The target is the protein component of ribonuclease P from Bacillota, part of the enzyme that trims the 5′ ends of precursor tRNAs. The site spans helices, strands and loops, mixing arginines and lysines with tyrosines and small hydrophobic side chains.

Target sequence: MQKQFRLKKRAAFAYVYRKGEKASARDLLLLSAKSKEGLKIGLSVSKKVGNAVTRNRVKRLLREAIKPLTDRIDDGFMYVIVAYPSIAEKDFFSVSKSVEQAFSRAGKLK

Starting 64-residue minibinder: PHGEEEIRQLRAIESILVDIRDSLIEELEKVGAGSPAGKIILQLIASVDAGLALIDERIEELRQ

All structures here are predicted, and every verdict on binding is computed from their interfaces rather than measured.

Binder helix 1 runs past the target's Ser46, Lys47, Lys48, Val82 and Tyr84, while helix 2 lies along the target's Arg10, Ala14, Tyr17 and Arg18. Each variant is made from the best design so far, which I'll call the working design.

For the binder carrying E14M, A33V and I45L, predicted association is disfavored relative to the starting design. Met14 gives up the salt bridge that Glu14 makes with target Arg10. Val33 adds target Lys22 to the loop's contact with target Leu29, and Leu45 stays against target Tyr17. Elsewhere, binder Leu42 leaves that tyrosine and binder Gln43 loses its hydrogen bond to the target's Arg18 backbone. Helix 2 may be seated less well, but no single swap can be blamed.

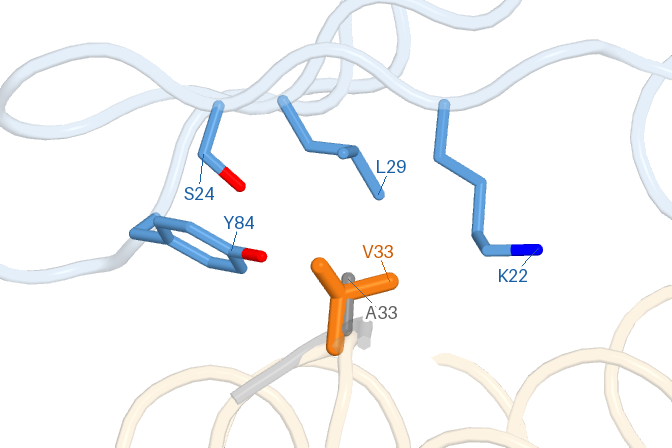
A33V near target Lys22, Ser24, Leu29 and Tyr84, with the old side chain gray, the new one orange and target residues blue. Here and below, any dashes link polar atoms that lie close in one sampled model; the text goes by what most predictions agree on, which may be fewer bonds.

Under S23D, the modelled interface becomes neither stronger nor weaker. Binder Ser23 only grazes target Lys48, whereas Asp23 forms a salt bridge with it. That lysine already pairs with binder Glu26, so another acid may add little, and Ser23 stays.

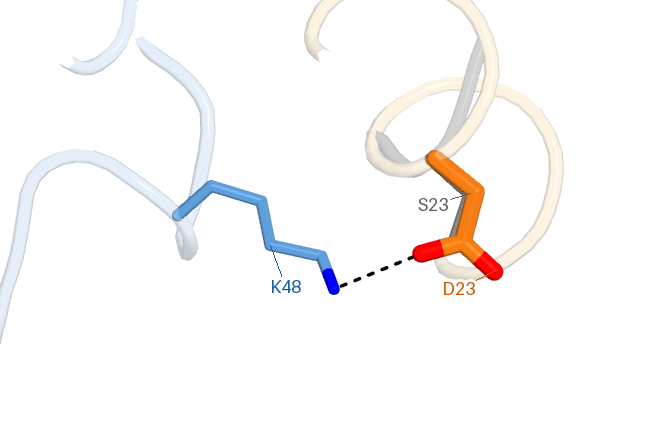
S23D beside target Lys48.

G34S is expected to leave the binder about as potent as the working design. Glycine and serine at this loop position both just brush target Lys22, so the added hydroxyl has little to do. The swap isn't kept.

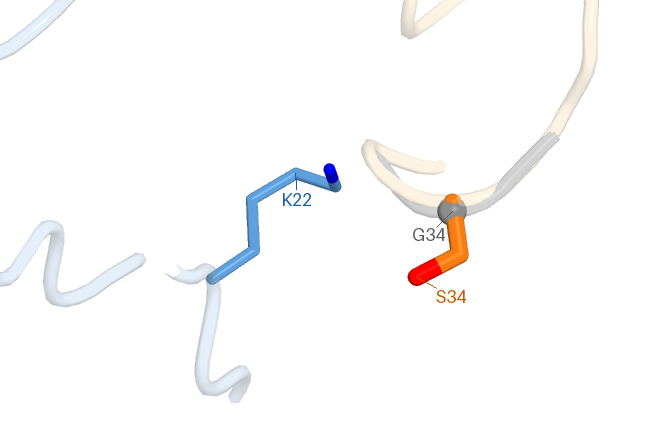
G34S beside target Lys22.

Against the target, the E14T, L42I and L52M form is predicted to perform better, and it becomes the working design. Binder Ile42 rests on target Tyr17 and Lys22 as leucine did, and Met52 takes over the contact with target Arg10. Thr14 hardly reaches that arginine, so the Glu14 salt bridge appears dispensable. The new hydrophobic shapes may fit more snugly, but the contacts don't explain the gain or single out a swap.

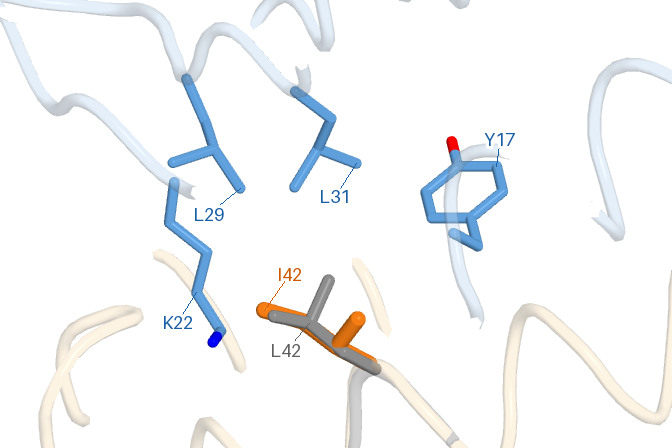
L42I with target Tyr17, Lys22, Leu29 and Leu31.

The sequence containing D22K, L28I and Q43M is predicted to bind far more loosely, and it can't be placed reliably on the target. In the working design, binder Asp22 sits against target Ser46 and hydrogen-bonds to the Lys47 backbone, binder Leu28 meets target Tyr84, and binder Gln43 bonds to the target's Arg18 backbone. A lysine facing target Lys47 and Lys48 is a plausible problem, though the other swaps could matter too.

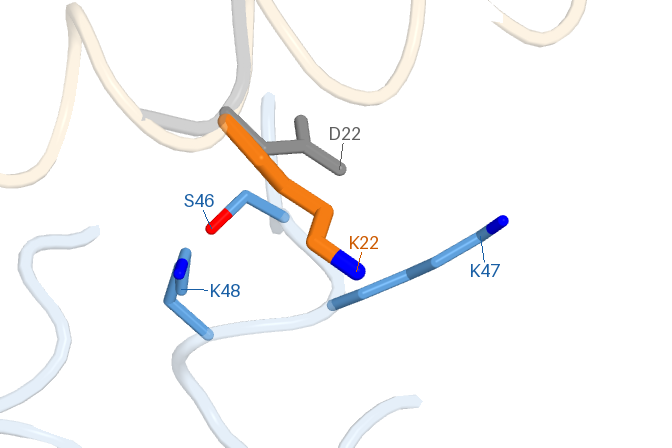
D22K laid onto the earlier design's pose, near target Ser46, Lys47 and Lys48.

The combined E26A, L28M and E29D change hurts predicted binding. Binder Ala26 still touches target Lys48 but loses the salt bridge and the contact with target Pro85. The shorter Asp29 stays against target Tyr84 without Glu29's hydrogen bond to target Ser86, though it also escapes the like charge of target Asp27. Met28 adds target Leu29, and binder Ile25 picks up Tyr84. Those gains apparently fall short, with the cause unresolved among the swaps.

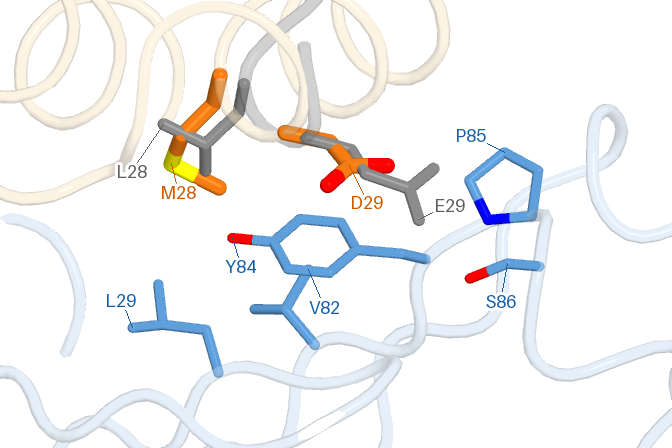
E29D and L28M with target Leu29, Val82, Tyr84, Pro85 and Ser86.

With L28F alone, computed association is strongly disfavored relative to the working design. The new ring keeps leucine's contact with target Tyr84 and reaches target Leu29, but binder Ala33 loses its own contact with Leu29. I'd infer that the rigid, bulky ring crowds the binder's loop away from the surface.

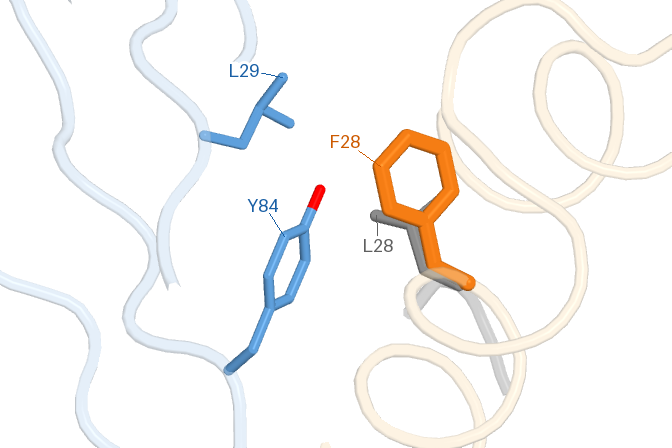
L28F with target Leu29 and Tyr84.

Under D22Y, the interface is predicted to become much weaker, and again no trustworthy docked arrangement emerges. This time the loss belongs to binder position 22 alone. Aspartate is compact and can accept a hydrogen bond from the target's Lys47 backbone while lying against Ser46. Tyrosine probably needs too much room there, as lysine may have.

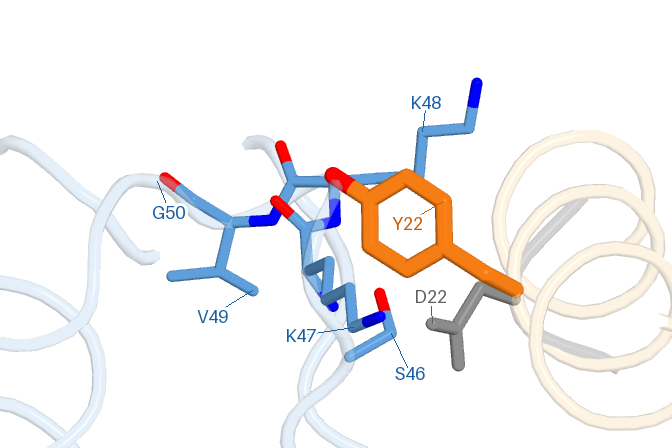
D22Y laid onto the earlier design's pose, near target Ser46, Lys47, Lys48, Val49 and Gly50.

Together, K39E, S47Q and M52D are expected to leave potency about where it is. Binder Glu39 turns a glancing contact with target Lys22 into a salt bridge, Gln47 has no lasting partner where serine skimmed target Arg18, and Asp52 stays against target Arg10. That arginine gains a salt bridge with binder Asp49 but loses the one with Asp56, while binder Gln43 adds a bond to the target's Tyr17 backbone. It looks like a reshuffling of polar partners, and none of it is carried forward.

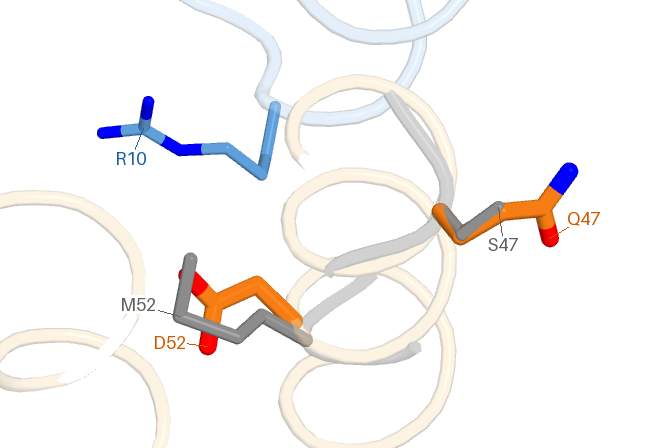
M52D and S47Q with target Arg10.

Against the target, the I25A form performs far worse in the prediction. Binder Ile25 lies against target Val82, whereas alanine loses that contact and only skims target Tyr84. Removing the branched side chain likely leaves a hollow where hydrophobic surface had been buried.

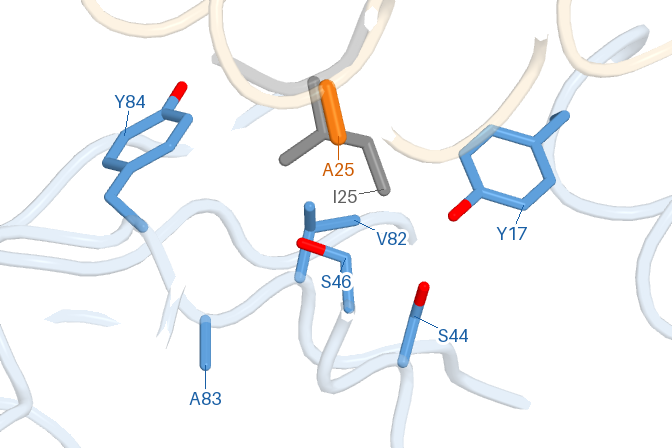
I25A among target Tyr17, Ser44, Ser46, Val82, Ala83 and Tyr84.

The sequence containing D49Y is predicted to bind more tightly and takes over as the working design. In the preceding design, binder Asp49 rests only on target Ala14. Tyrosine spreads across target Arg10, Phe13, Ala14 and Tyr17 and hydrogen-bonds to target Ser44. Binder Gln43 also gains a bond to the target's Tyr17 backbone, and binder Arg21 no longer sits close to the like-charged Arg10. The ring seems to fill space that aspartate left open, with a polar partner available for its hydroxyl.

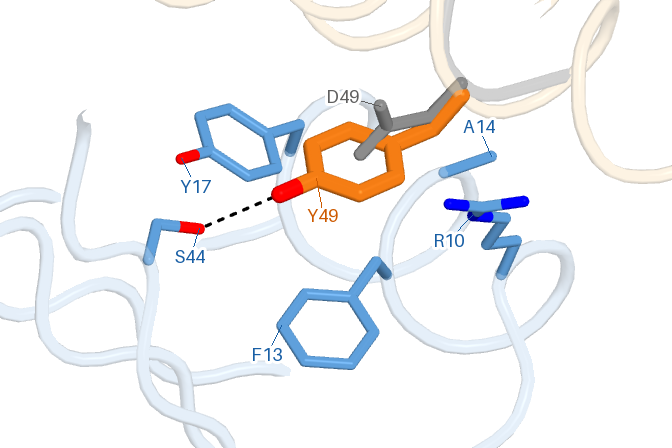
D49Y with target Arg10, Phe13, Ala14, Tyr17 and Ser44.

The L28Y change hurts modelled binding. Like phenylalanine, binder Tyr28 keeps target Tyr84 and adds target Leu29, while binder Ala33 loses Leu29. Binder Gln43 also drops its bond to the target's Tyr17 backbone. Both rings give the same pattern at the loop, which supports the crowding explanation.

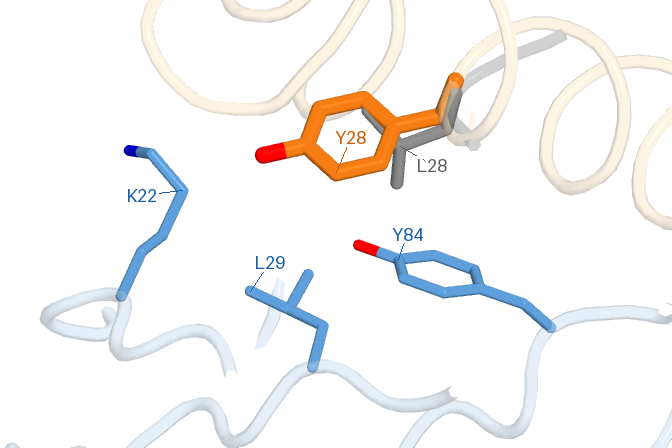
L28Y with target Lys22, Leu29 and Tyr84.

For the binder carrying I42T, I45P and Y49Q, predicted association is heavily disfavored. Binder Thr42 keeps target Lys22 but loses Tyr17. Gln49 still touches target Phe13, Ala14 and Tyr17 but gives up Arg10 and the hydrogen bond to Ser44. Pro45 remains against target Tyr17, though proline lacks a backbone NH and tends to distort a helix. Binder Arg21 is back near target Arg10, and binder Gln43 loses its bond to the Tyr17 backbone. Any of the swaps could contribute.

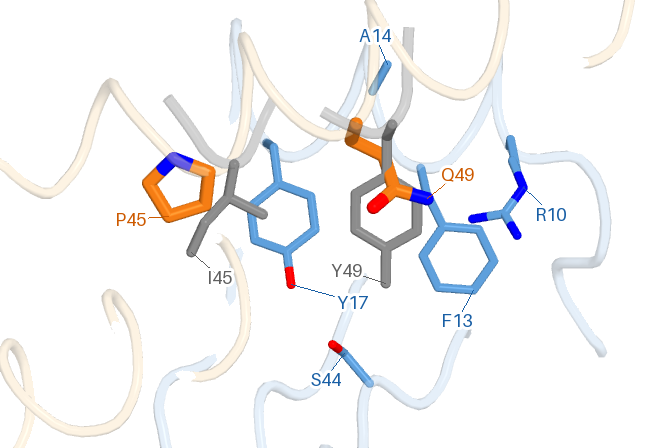
Y49Q and I45P with target Arg10, Phe13, Ala14, Tyr17 and Ser44.

Under D19W, R21I and D22S, the computed interface holds about the same strength, so the working design stands. Binder Trp19 trades a salt bridge with target Lys47 for packing against Lys47 and Lys48, and Ile21 loses arginine's faint contact with target Val45 and Ser46. Ser22 keeps the hydrogen bond to the target's Lys47 backbone and adds a backbone hydrogen bond with Ser46. Binder Val18 and Ile25 gain contacts along the same stretch, while Gln43 loses its bond to target Tyr17. Position 22 thus seems to need a small polar residue more than a charge, although the other swaps could be compensating.

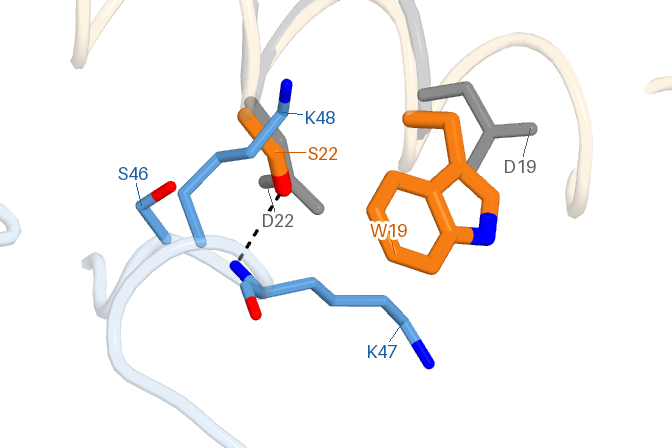
D22S and D19W with target Ser46, Lys47 and Lys48.

E26L is expected to leave the binder roughly as potent as the working design. Leucine keeps the contacts with target Lys48 and Pro85 but cannot form the salt bridge. Binder Asp19 also loses its bridge to target Lys47, while binder Glu29 gains a bond to the target's Ser86 backbone. These charge pairs appear to contribute little on balance, and the swap isn't adopted.

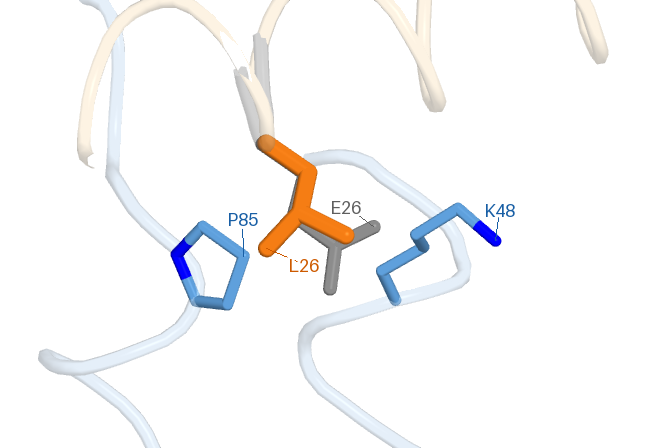
E26L with target Lys48 and Pro85.

Against the target, the E26K form is predicted to perform on a par with the working design, so Glu26 stays. Even with its charge reversed, the side chain still lies against target Lys48 and Pro85. Glutamate, leucine and lysine all reach that proline, whereas alanine does not, suggesting that reach matters more than charge here.

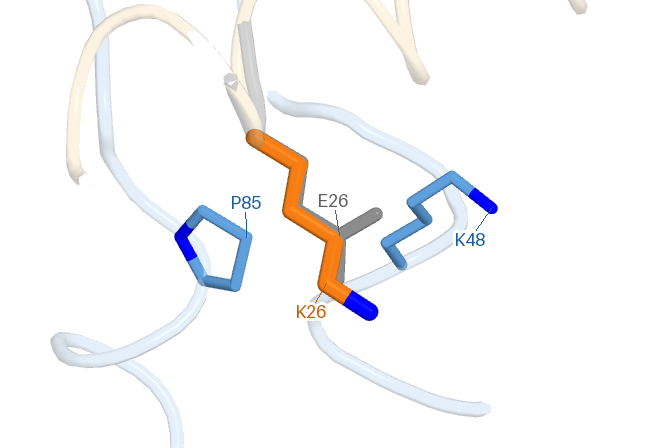
E26K with target Lys48 and Pro85.

The best design overall carries E14T, L42I, D49Y and L52M. It has a confidently modelled interface and is predicted to bind far better than the start.

Final sequence: PHGEEEIRQLRAITSILVDIRDSLIEELEKVGAGSPAGKIIIQLIASVYAGMALIDERIEELRQ

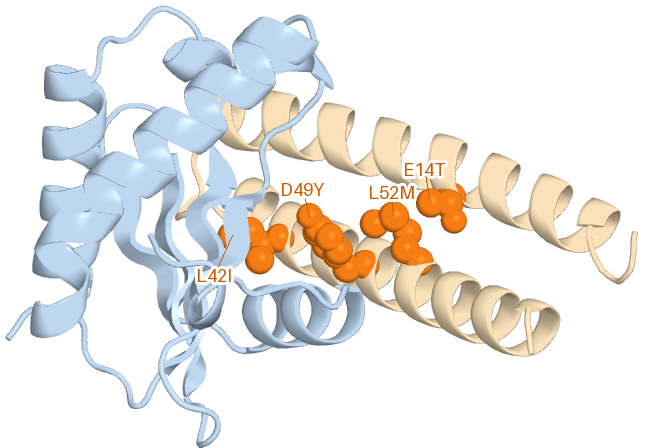
The final complex, with the target pale blue, the binder pale orange and side chains that differ from the start shown as orange spheres.

On binder helix 1, the predictions favor a small hydrogen-bonding residue at 22 against target Ser46 and Lys47, isoleucine at 25 over target Val82, and leucine at 28 beside target Tyr84. Position 26 accepts various side chains long enough to reach target Pro85. On helix 2, they favor tyrosine at 49, covering target Phe13 and its neighbors and bonding to Ser44. The best design also keeps isoleucines at 42 and 45 against target Tyr17, Gln43 bonded to the target backbone and Met52 on target Arg10, though none of these is tested alone.

The predictions argue against bulk at binder position 22, rings at 28, trimming 25 to alanine and probably proline within helix 2. Although the site is rich in positive charge, added salt bridges bring no computed gain in these variants, and what it appears to reward is a close steric fit.